The starting design is a nanobody (VHH) modelled against a DUF2187 domain-containing protein from the Bacillus cereus group. All structures and binding effects here are computed, not measured.

Target sequence: MDHNTKVKLGDYVQFLYRKNSNLQLTGFVVNILQNTIVVDITEMVDIEVDDVRQVVKHGYYNKVVPTQIKNNAS

Starting design: QVQLVESGGGLVQAGGSLRLSCAASRRSFNRLTIAWFRQAPGKEREFVAKIYVFLGQTTYGDSVKGRFTISRDNAEYLVYLQMDSLKPEDTAVYYCAAVRGNFLDNSESYFSYWGQGTQVTVSS

The predicted pose of the binder on its target:
């Protein structure tokens, strides 16, 4: 598994939800810190997740590239 | 409140092909994982394939890998299951299912929304 420590602000990442490791979340990077990144999942959040900002340790996310994003409102 | 409607089922000879469609006309389409499950008479429902719509990531059950292809049409809010090299063992009711998000486990218990099913019969 590639560990990508070269993410930049606005990149999309996938990672496992801390409160349920069977749930894979997707979002974009809004902050990069020494040991973690902060990911905004607003676009992809189910209304049942409790926080649209997720803190993810380095080594626990993968950079992804969306193939298409629809313009329709959810 | 995701509504799913399957179509494309029918009778086909072994070795033939059939394409199933799943219409999901809800505005949440891009946030869904959409899957096909199937149930043969006297058997438990079995995972066939899934697609995480946002990224186009696909997963297949071992019994269909290499023969079935799941794909999406984002403009029409459709997911297809292309079934090639069909065998009598593929005879089942095929169900379209959906969940918001992407779960690693393929258990049917993670899927919140279900269609009514479409019959596929493969004759020898």
């Amino acid at each position: 598994m590639d560990h990508n420590t070269k993410v930049k602000l606005g990149d999309y990442v996938q990672f496992l939800y801390r409160k349920n490791s069977n749930l894979q979340l997707t979002g974009f990077v809004v902050n990069i810190l020494q040991n973690t990144i902060v990911v905004d999942i607003t676009e992809m959040v189910d209304i049942e997740v409790d926080d649209v900002r997720q803190v993810v340790k380095h080594g626990y996310y993968n950079k992804v590239v969306p193939t298409q994003i629809k313009n329709n409102a959810s | 409140q995701v509504q799913l409607v399957e179509s494309g089922g029918g009778l086909v000879q072994a070795g033939g092909s059939l394409r199933l469609s799943c219409a999901a006309s809800r505005r949440s389409f891009n946030r869904l994982t959409i899957a096909w499950f199937r149930q043969a008479p006297g058997k438990e429902r079995e995972f066939v394939a899934k697609i995480y719509v946002f990224l186009g990531q696909t997963t297949y059950g071992d019994s269909v890998k290499g023969r079935f292809t799941i794909s999406r049409d984002n403009a029409e809010y459709l997911v297809y299951l292309q079934m090639d090299s069909l065998k009598p063992e593929d005879t089942a009711v095929y169900y379209c299912a959906a969940v918001r998000g992407n779960f690693l486990d393929n258990s049917e218990s993670y899927f919140s929304y279900w269609g009514q099913g479409t019959q596929v019969t493969v004759s020898s």

Numbering runs sequentially along each chain, not by an antibody scheme. The binder's CDR2 rests across target strand residues Tyr12, Gln14 and Thr26 and neighboring loops. CDR3 pairs its backbone with target Asn22 and Gln24, while CDR1 reaches target Glu43 and Met44. Every edit is in the binder.

## Mutant 1

Q: Ser28 has no steady target contact, and Tyr110 hydrogen-bonds to target Asn22. What does S28T+Y110R do?

A: Predicted binding is about the same, so the starting design stays. Arg110 only grazes target Asn22, but binder Asp105 gains a hydrogen bond there, which may compensate.

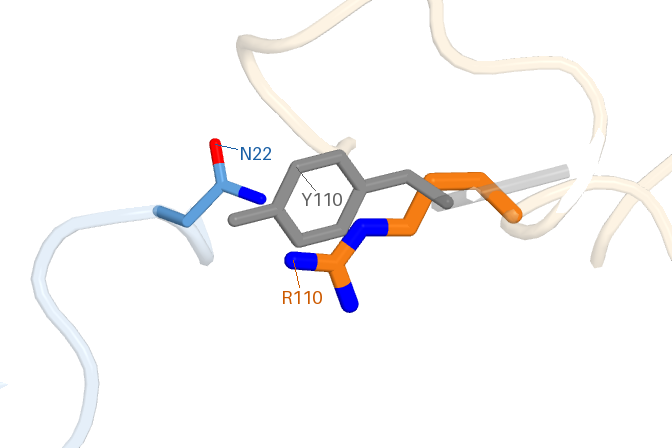
Y110R beside target Asn22, with the old side chain gray, the new one orange and the target blue. These views use one predicted model apiece and draw its polar contacts as dashes; some don't hold up in repeat predictions, and the text doesn't count them.

## Mutant 2

Q: Tyr52 hydrogen-bonds to target Thr26, Arg100 meets target Asp46, and Phe103 lies against target Asn22 and Leu23. How does Y52G+R100I+F103L fare?

A: Predicted binding is far weaker. No reliable pose emerges, perhaps because aromatic surface and a charge suited to target Asp46 disappear together.

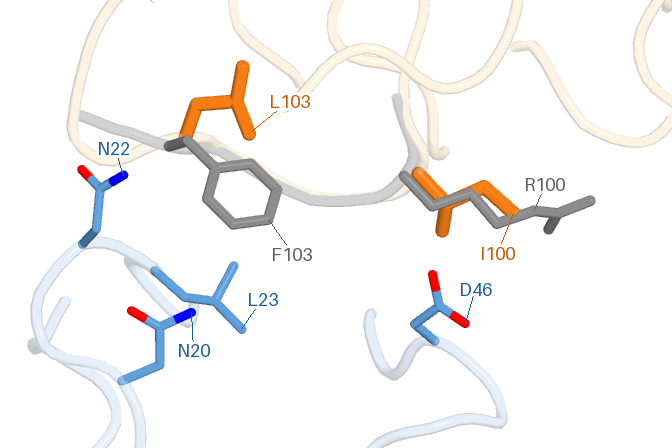
R100I+F103L overlaid on the earlier pose, with target Asn22, Leu23 and Asp46.

## Mutant 3

Q: Gln57 hydrogen-bonds to target Gln14, and Asn102 to target Gln24. What follows from Q57L+N102T?

A: The pair is computed to be strongly unfavorable. The binder's placement becomes uncertain; these polar partners may need amide side chains opposite them.

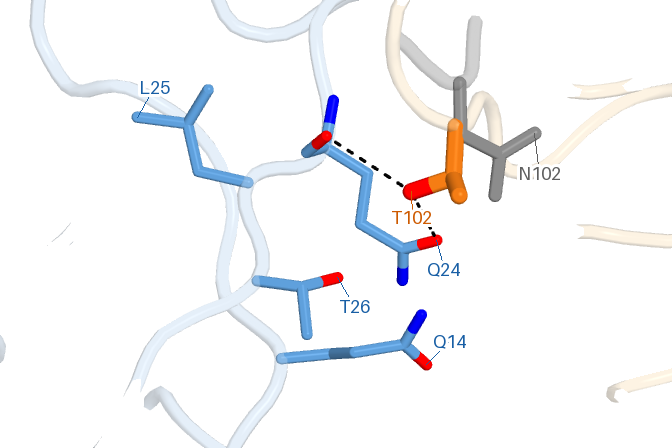
N102T near target Gln14, Gln24 and Thr26.

## Mutant 4

Q: Tyr52 contacts target Thr26 and Met44, while Asn102 bonds to target Gln24. What about Y52V+N102S?

A: Predicted binding is weaker. There is no dependable pose to inspect, but the shorter side chains may fall short of their partners.

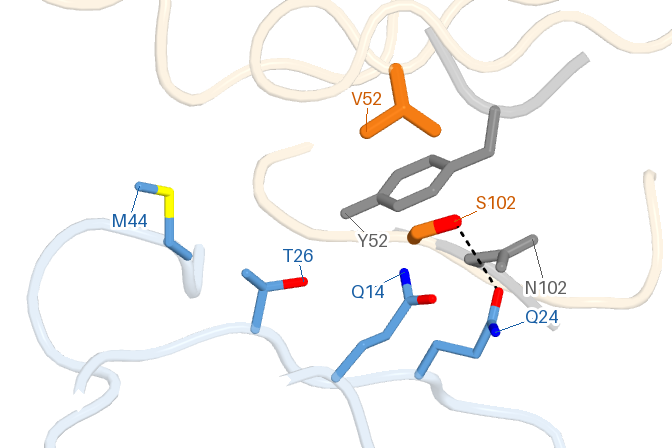
Y52V+N102S among target Gln14, Gln24, Thr26 and Met44.

## Mutant 5

Q: Phe103 rests against target Asn22 and Leu23, and Tyr110 hydrogen-bonds to that same asparagine. How does F103Y+Y110M compare?

A: Predicted binding is stronger, and both edits carry forward. Tyr103 keeps the ring's contacts, while Met110 only brushes target Asn22. Binder Tyr52 and Asn102 lose their side-chain hydrogen bonds to the target, so the contacts do not explain the gain.

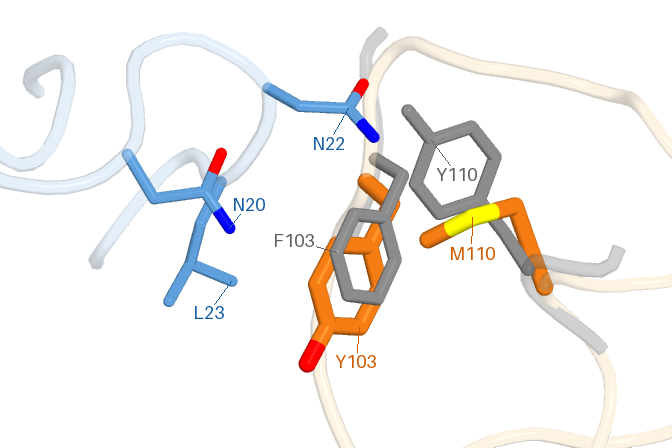
F103Y+Y110M beside target Asn20, Asn22 and Leu23.

## Mutant 6

Q: Gln57 bonds to target Gln14, Asn102 pairs with target Gln24, and Tyr103 covers target Asn22 and Leu23. What does Q57E+N102I+Y103L do?

A: It is computed to be highly unfavorable. The model finds no convincing placement, possibly because neutral amides and a flat ring suit this surface better than their replacements.

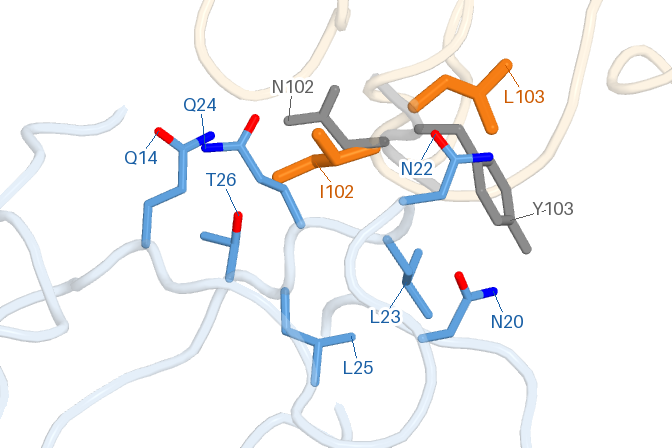
N102I+Y103L overlaid on the earlier pose, with target Asn22, Leu23 and Gln24.

## Mutant 7

Q: Phe54 sits among target Tyr12, Thr26, Met44 and Pro66. Asn102 and Leu104 pair their backbones with target Gln24 and Asn22, respectively. How does F54W+N102Q+L104I fare?

A: The set is computed to be favorable and becomes the best design so far. Trp54 trades target Met44 for Glu43, Gln102 adds a hydrogen bond to target Gln14, and Ile104 adds packing against target Leu16 and Asn22. Binder Arg31 gains a salt bridge to target Glu43. Fuller packing around unchanged backbone bonds may help, though no single edit can be credited.

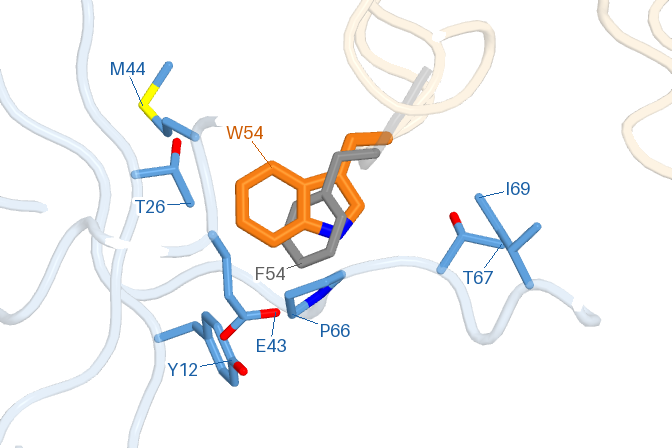
F54W among target Tyr12, Thr26, Glu43, Met44 and Pro66.

## Mutant 8

Q: Binder Arg26 leans on target Ser74, and Gly101 skims target Met44 and Ile47. What follows from R26H+G101P?

A: Predicted binding is much weaker, with no trustworthy pose. Proline could distort the CDR3 backbone just before it pairs with the target, although R26H may also contribute.

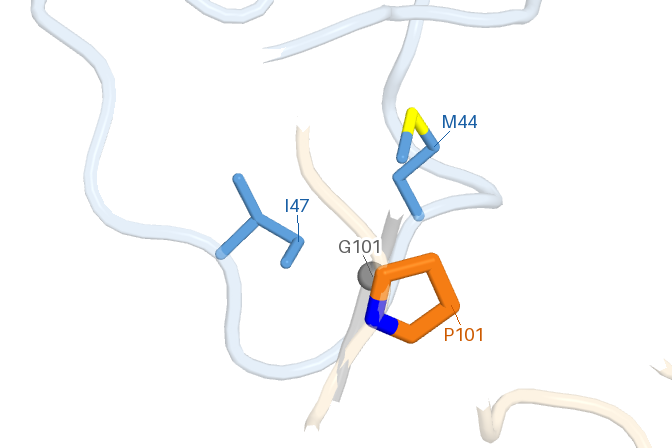
G101P overlaid on the earlier pose, with target Met44 and Ile47.

## Mutant 9

Q: Asn30 rests against target Ile69. What does N30G do?

A: Predicted binding is stronger, and the edit is kept. Gly30 hardly touches target Ile69, so added contact is not the explanation. Glycine may let CDR1 adopt a less strained shape.

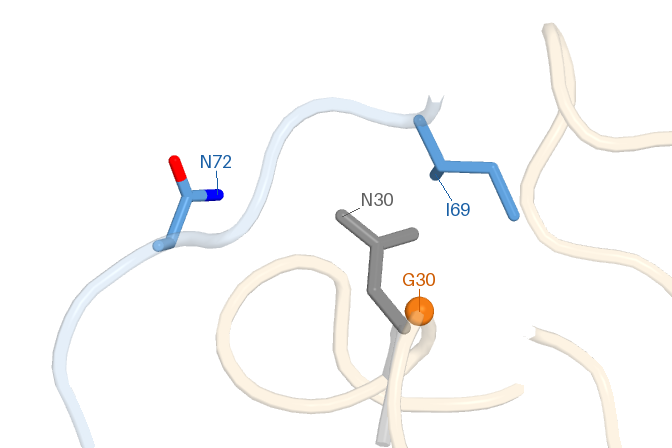
N30G near target Ile69 and Asn72.

## Mutant 10

Q: Gln57 hydrogen-bonds to target Gln14. How does Q57N compare with the best design so far?

A: This edit is computed to be unfavorable. Asn57 makes no lasting target contact, probably because its amide sits on a side chain one carbon too short.

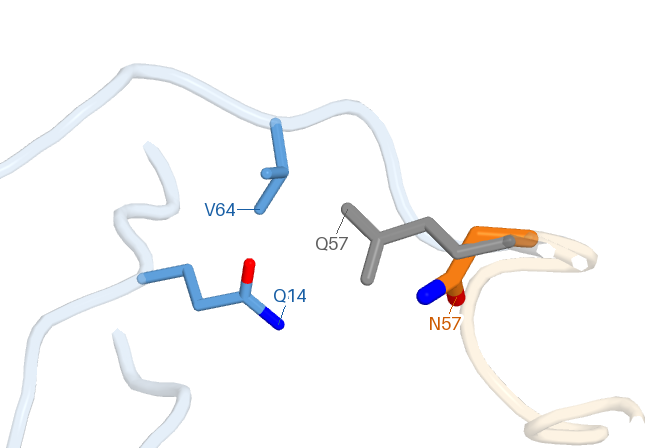
Q57N near target Gln14 and Val64.

## Mutant 11

Q: Gly30 grazes target Ile69, Arg31 forms a salt bridge with target Glu43, and Asp105's backbone bonds to target Asn22. What about G30H+R31F+D105Y?

A: Predicted binding is far weaker, and the pose is uncertain. Phenylalanine cannot form the salt bridge, and added bulk at the other positions may crowd the loops.

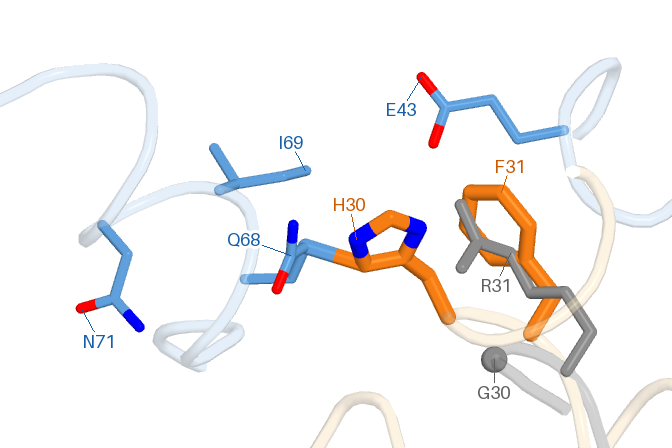
G30H+R31F near target Glu43, Gln68 and Ile69.

## Mutant 12

Q: Tyr52 brushes target Thr26 and Met44, Gln102 bonds to target Gln14 and Gln24, and Asp105 to target Asn22. What does Y52F+Q102V+D105S do?

A: The combination is computed to be strongly unfavorable. Phe52 makes only light contact, and Val102 and Ser105 keep their backbone bonds. Valine loses the bond to target Gln14, but that alone seems too little to explain the drop.

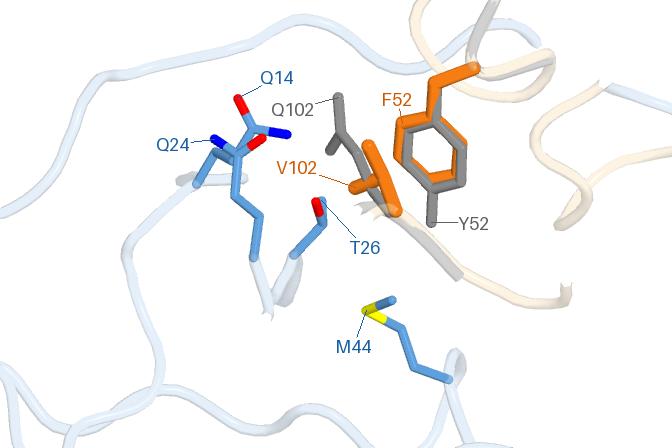
Y52F+Q102V among target Gln14, Gln24, Thr26 and Met44.

## Mutant 13

Q: Arg31 pairs with target Glu43, Trp54 nestles among target Tyr12, Thr26 and Pro66, and Tyr103 meets target Asn22 and Leu23. How does R31Y+W54F+Y103S fare?

A: Predicted binding is much weaker. The binder cannot be placed reliably, plausibly because all three loops lose charge or packing surface at once.

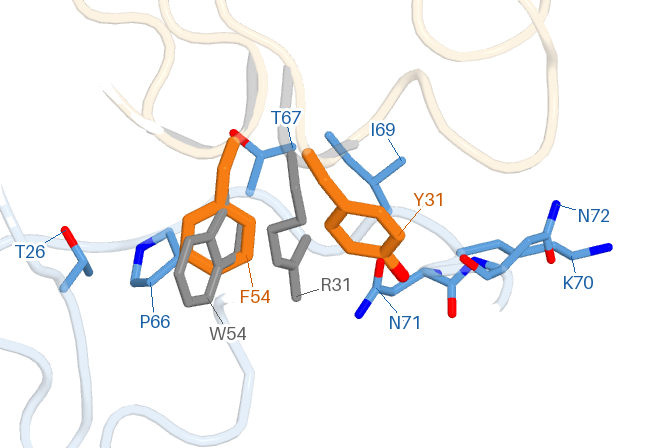
R31Y+W54F overlaid on the earlier pose, with target Thr26, Pro66, Thr67 and Ile69.

## Mutant 14

Q: Gly30 skims target Ile69, Tyr52 grazes target Thr26 and Met44, and Ile104 fits against target Leu16, Asn22 and Gln24. What follows from G30N+Y52N+I104L?

A: Together they are computed to be highly unfavorable. Asn30 returns to target Ile69, Asn52 has no steady partner, and Leu104 loses packing against target Asn22. Binder Gln102 shifts its side-chain bond from target Gln14 to Gln24. Undoing N30G probably accounts for part of the loss.

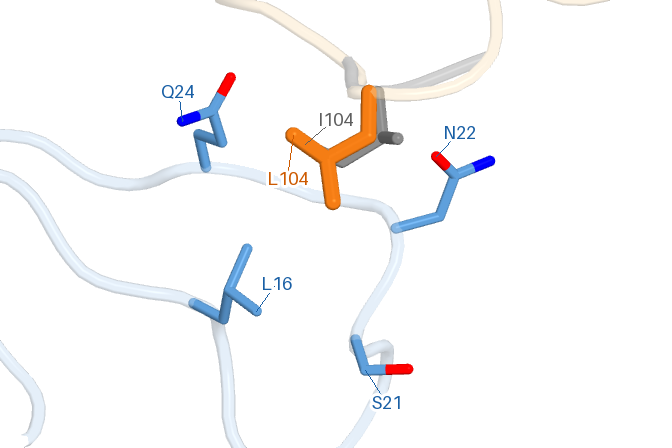
I104L beside target Leu16, Asn22 and Gln24.

## Mutant 15

Q: Gln102 bonds to target Gln14 and Gln24, and Tyr103 lies over target Asn22 and Leu23. What does Q102E+Y103F do?

A: Predicted binding is far weaker, without a credible pose. Since the starting design accommodates Phe103, the new negative charge is the likelier cause, though the edits are not tested separately.

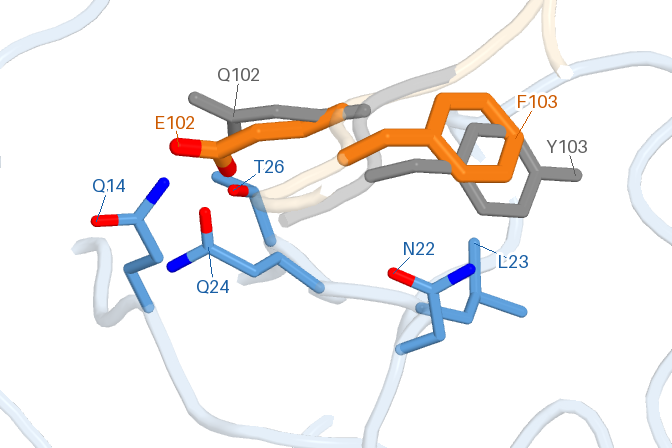
Q102E+Y103F overlaid on the earlier pose, with target Gln14, Asn22, Leu23 and Gln24.

## Mutant 16

Q: Gln102 reaches target Gln14 with its side chain and target Gln24 with its backbone. How does Q102N compare?

A: Predicted binding is essentially unchanged, and Gln102 stays. Asn102 keeps the contacts with target Gln24 but loses the bond to target Gln14, suggesting that this bond adds little.

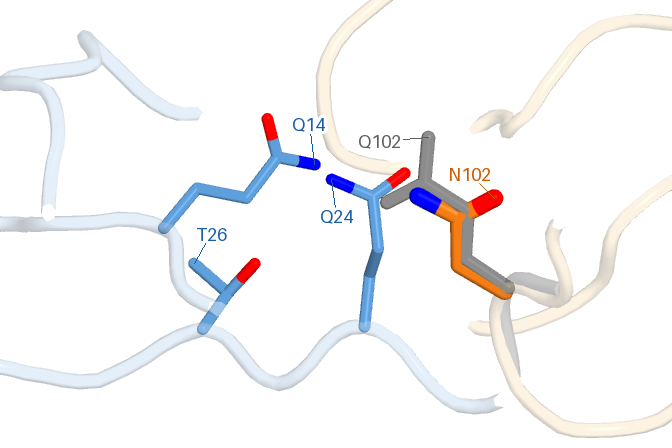
Q102N near target Gln14, Gln24 and Thr26.

## Mutant 17

Q: Arg27 has no steady partner, Leu55 sits against target Thr26, Val64 and Pro66, and Tyr103 against target Asn22 and Leu23. What about R27I+L55P+Y103L?

A: The set is computed to be strongly unfavorable, leaving the pose unresolved. Proline may bend CDR2, and Leu103 may be a poor substitute for a ring.

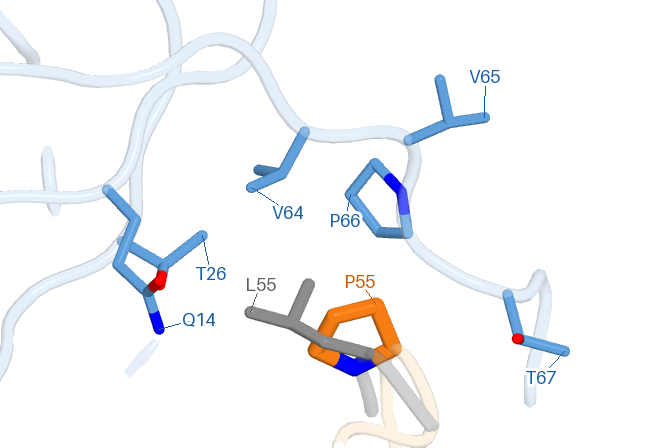
L55P overlaid on the earlier pose, with target Thr26, Val64 and Pro66.

## What the predictions favor

The overall best is mutant 9, carrying N30G+F54W+N102Q+F103Y+L104I+Y110M. Its predicted binding is far stronger than the starting design's, and its interface is modelled with confidence.

Final design: QVQLVESGGGLVQAGGSLRLSCAASRRSFGRLTIAWFRQAPGKEREFVAKIYVWLGQTTYGDSVKGRFTISRDNAEYLVYLQMDSLKPEDTAVYYCAAVRGQYIDNSESMFSYWGQGTQVTVSS

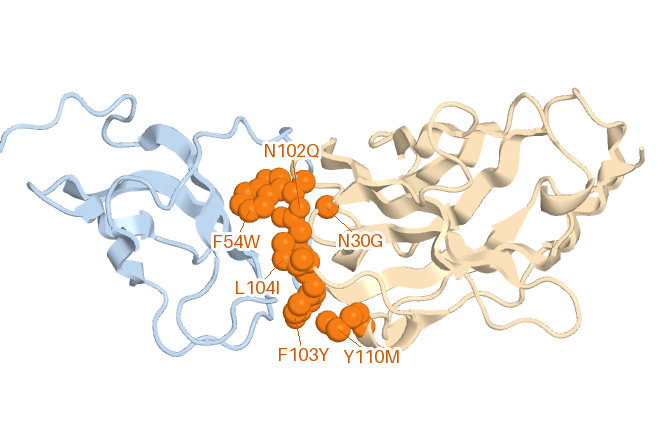
The final complex, with the target pale blue, the binder pale orange and side chains that differ from the start as orange spheres.

In CDR2, the predictions favor a large aromatic at 54 and a hydrophobic side chain at 55, both against target Thr26 and Pro66, with glutamine at 57 to reach target Gln14. In CDR3, they favor backbone pairing with target Asn22 and Gln24, supported by a neutral amide at 102, an aromatic ring at 103 and a branched hydrophobic residue at 104. Binder Arg31 and Arg100 complement target Glu43 and Asp46, and glycine is preferred at 30.

Single edits support only Gly30 and Gln57 over asparagine, and the near equivalence of the two amides at 102; the rest is inferred from contacts and combined edits. With that caution, the predictions argue against shortening Gln57, putting proline in the contact loops, or removing the charge at 31, the amide at 102 or the ring at 103. They also favor keeping Tyr52 despite its light contact, since every mutant that replaces it has weaker predicted binding.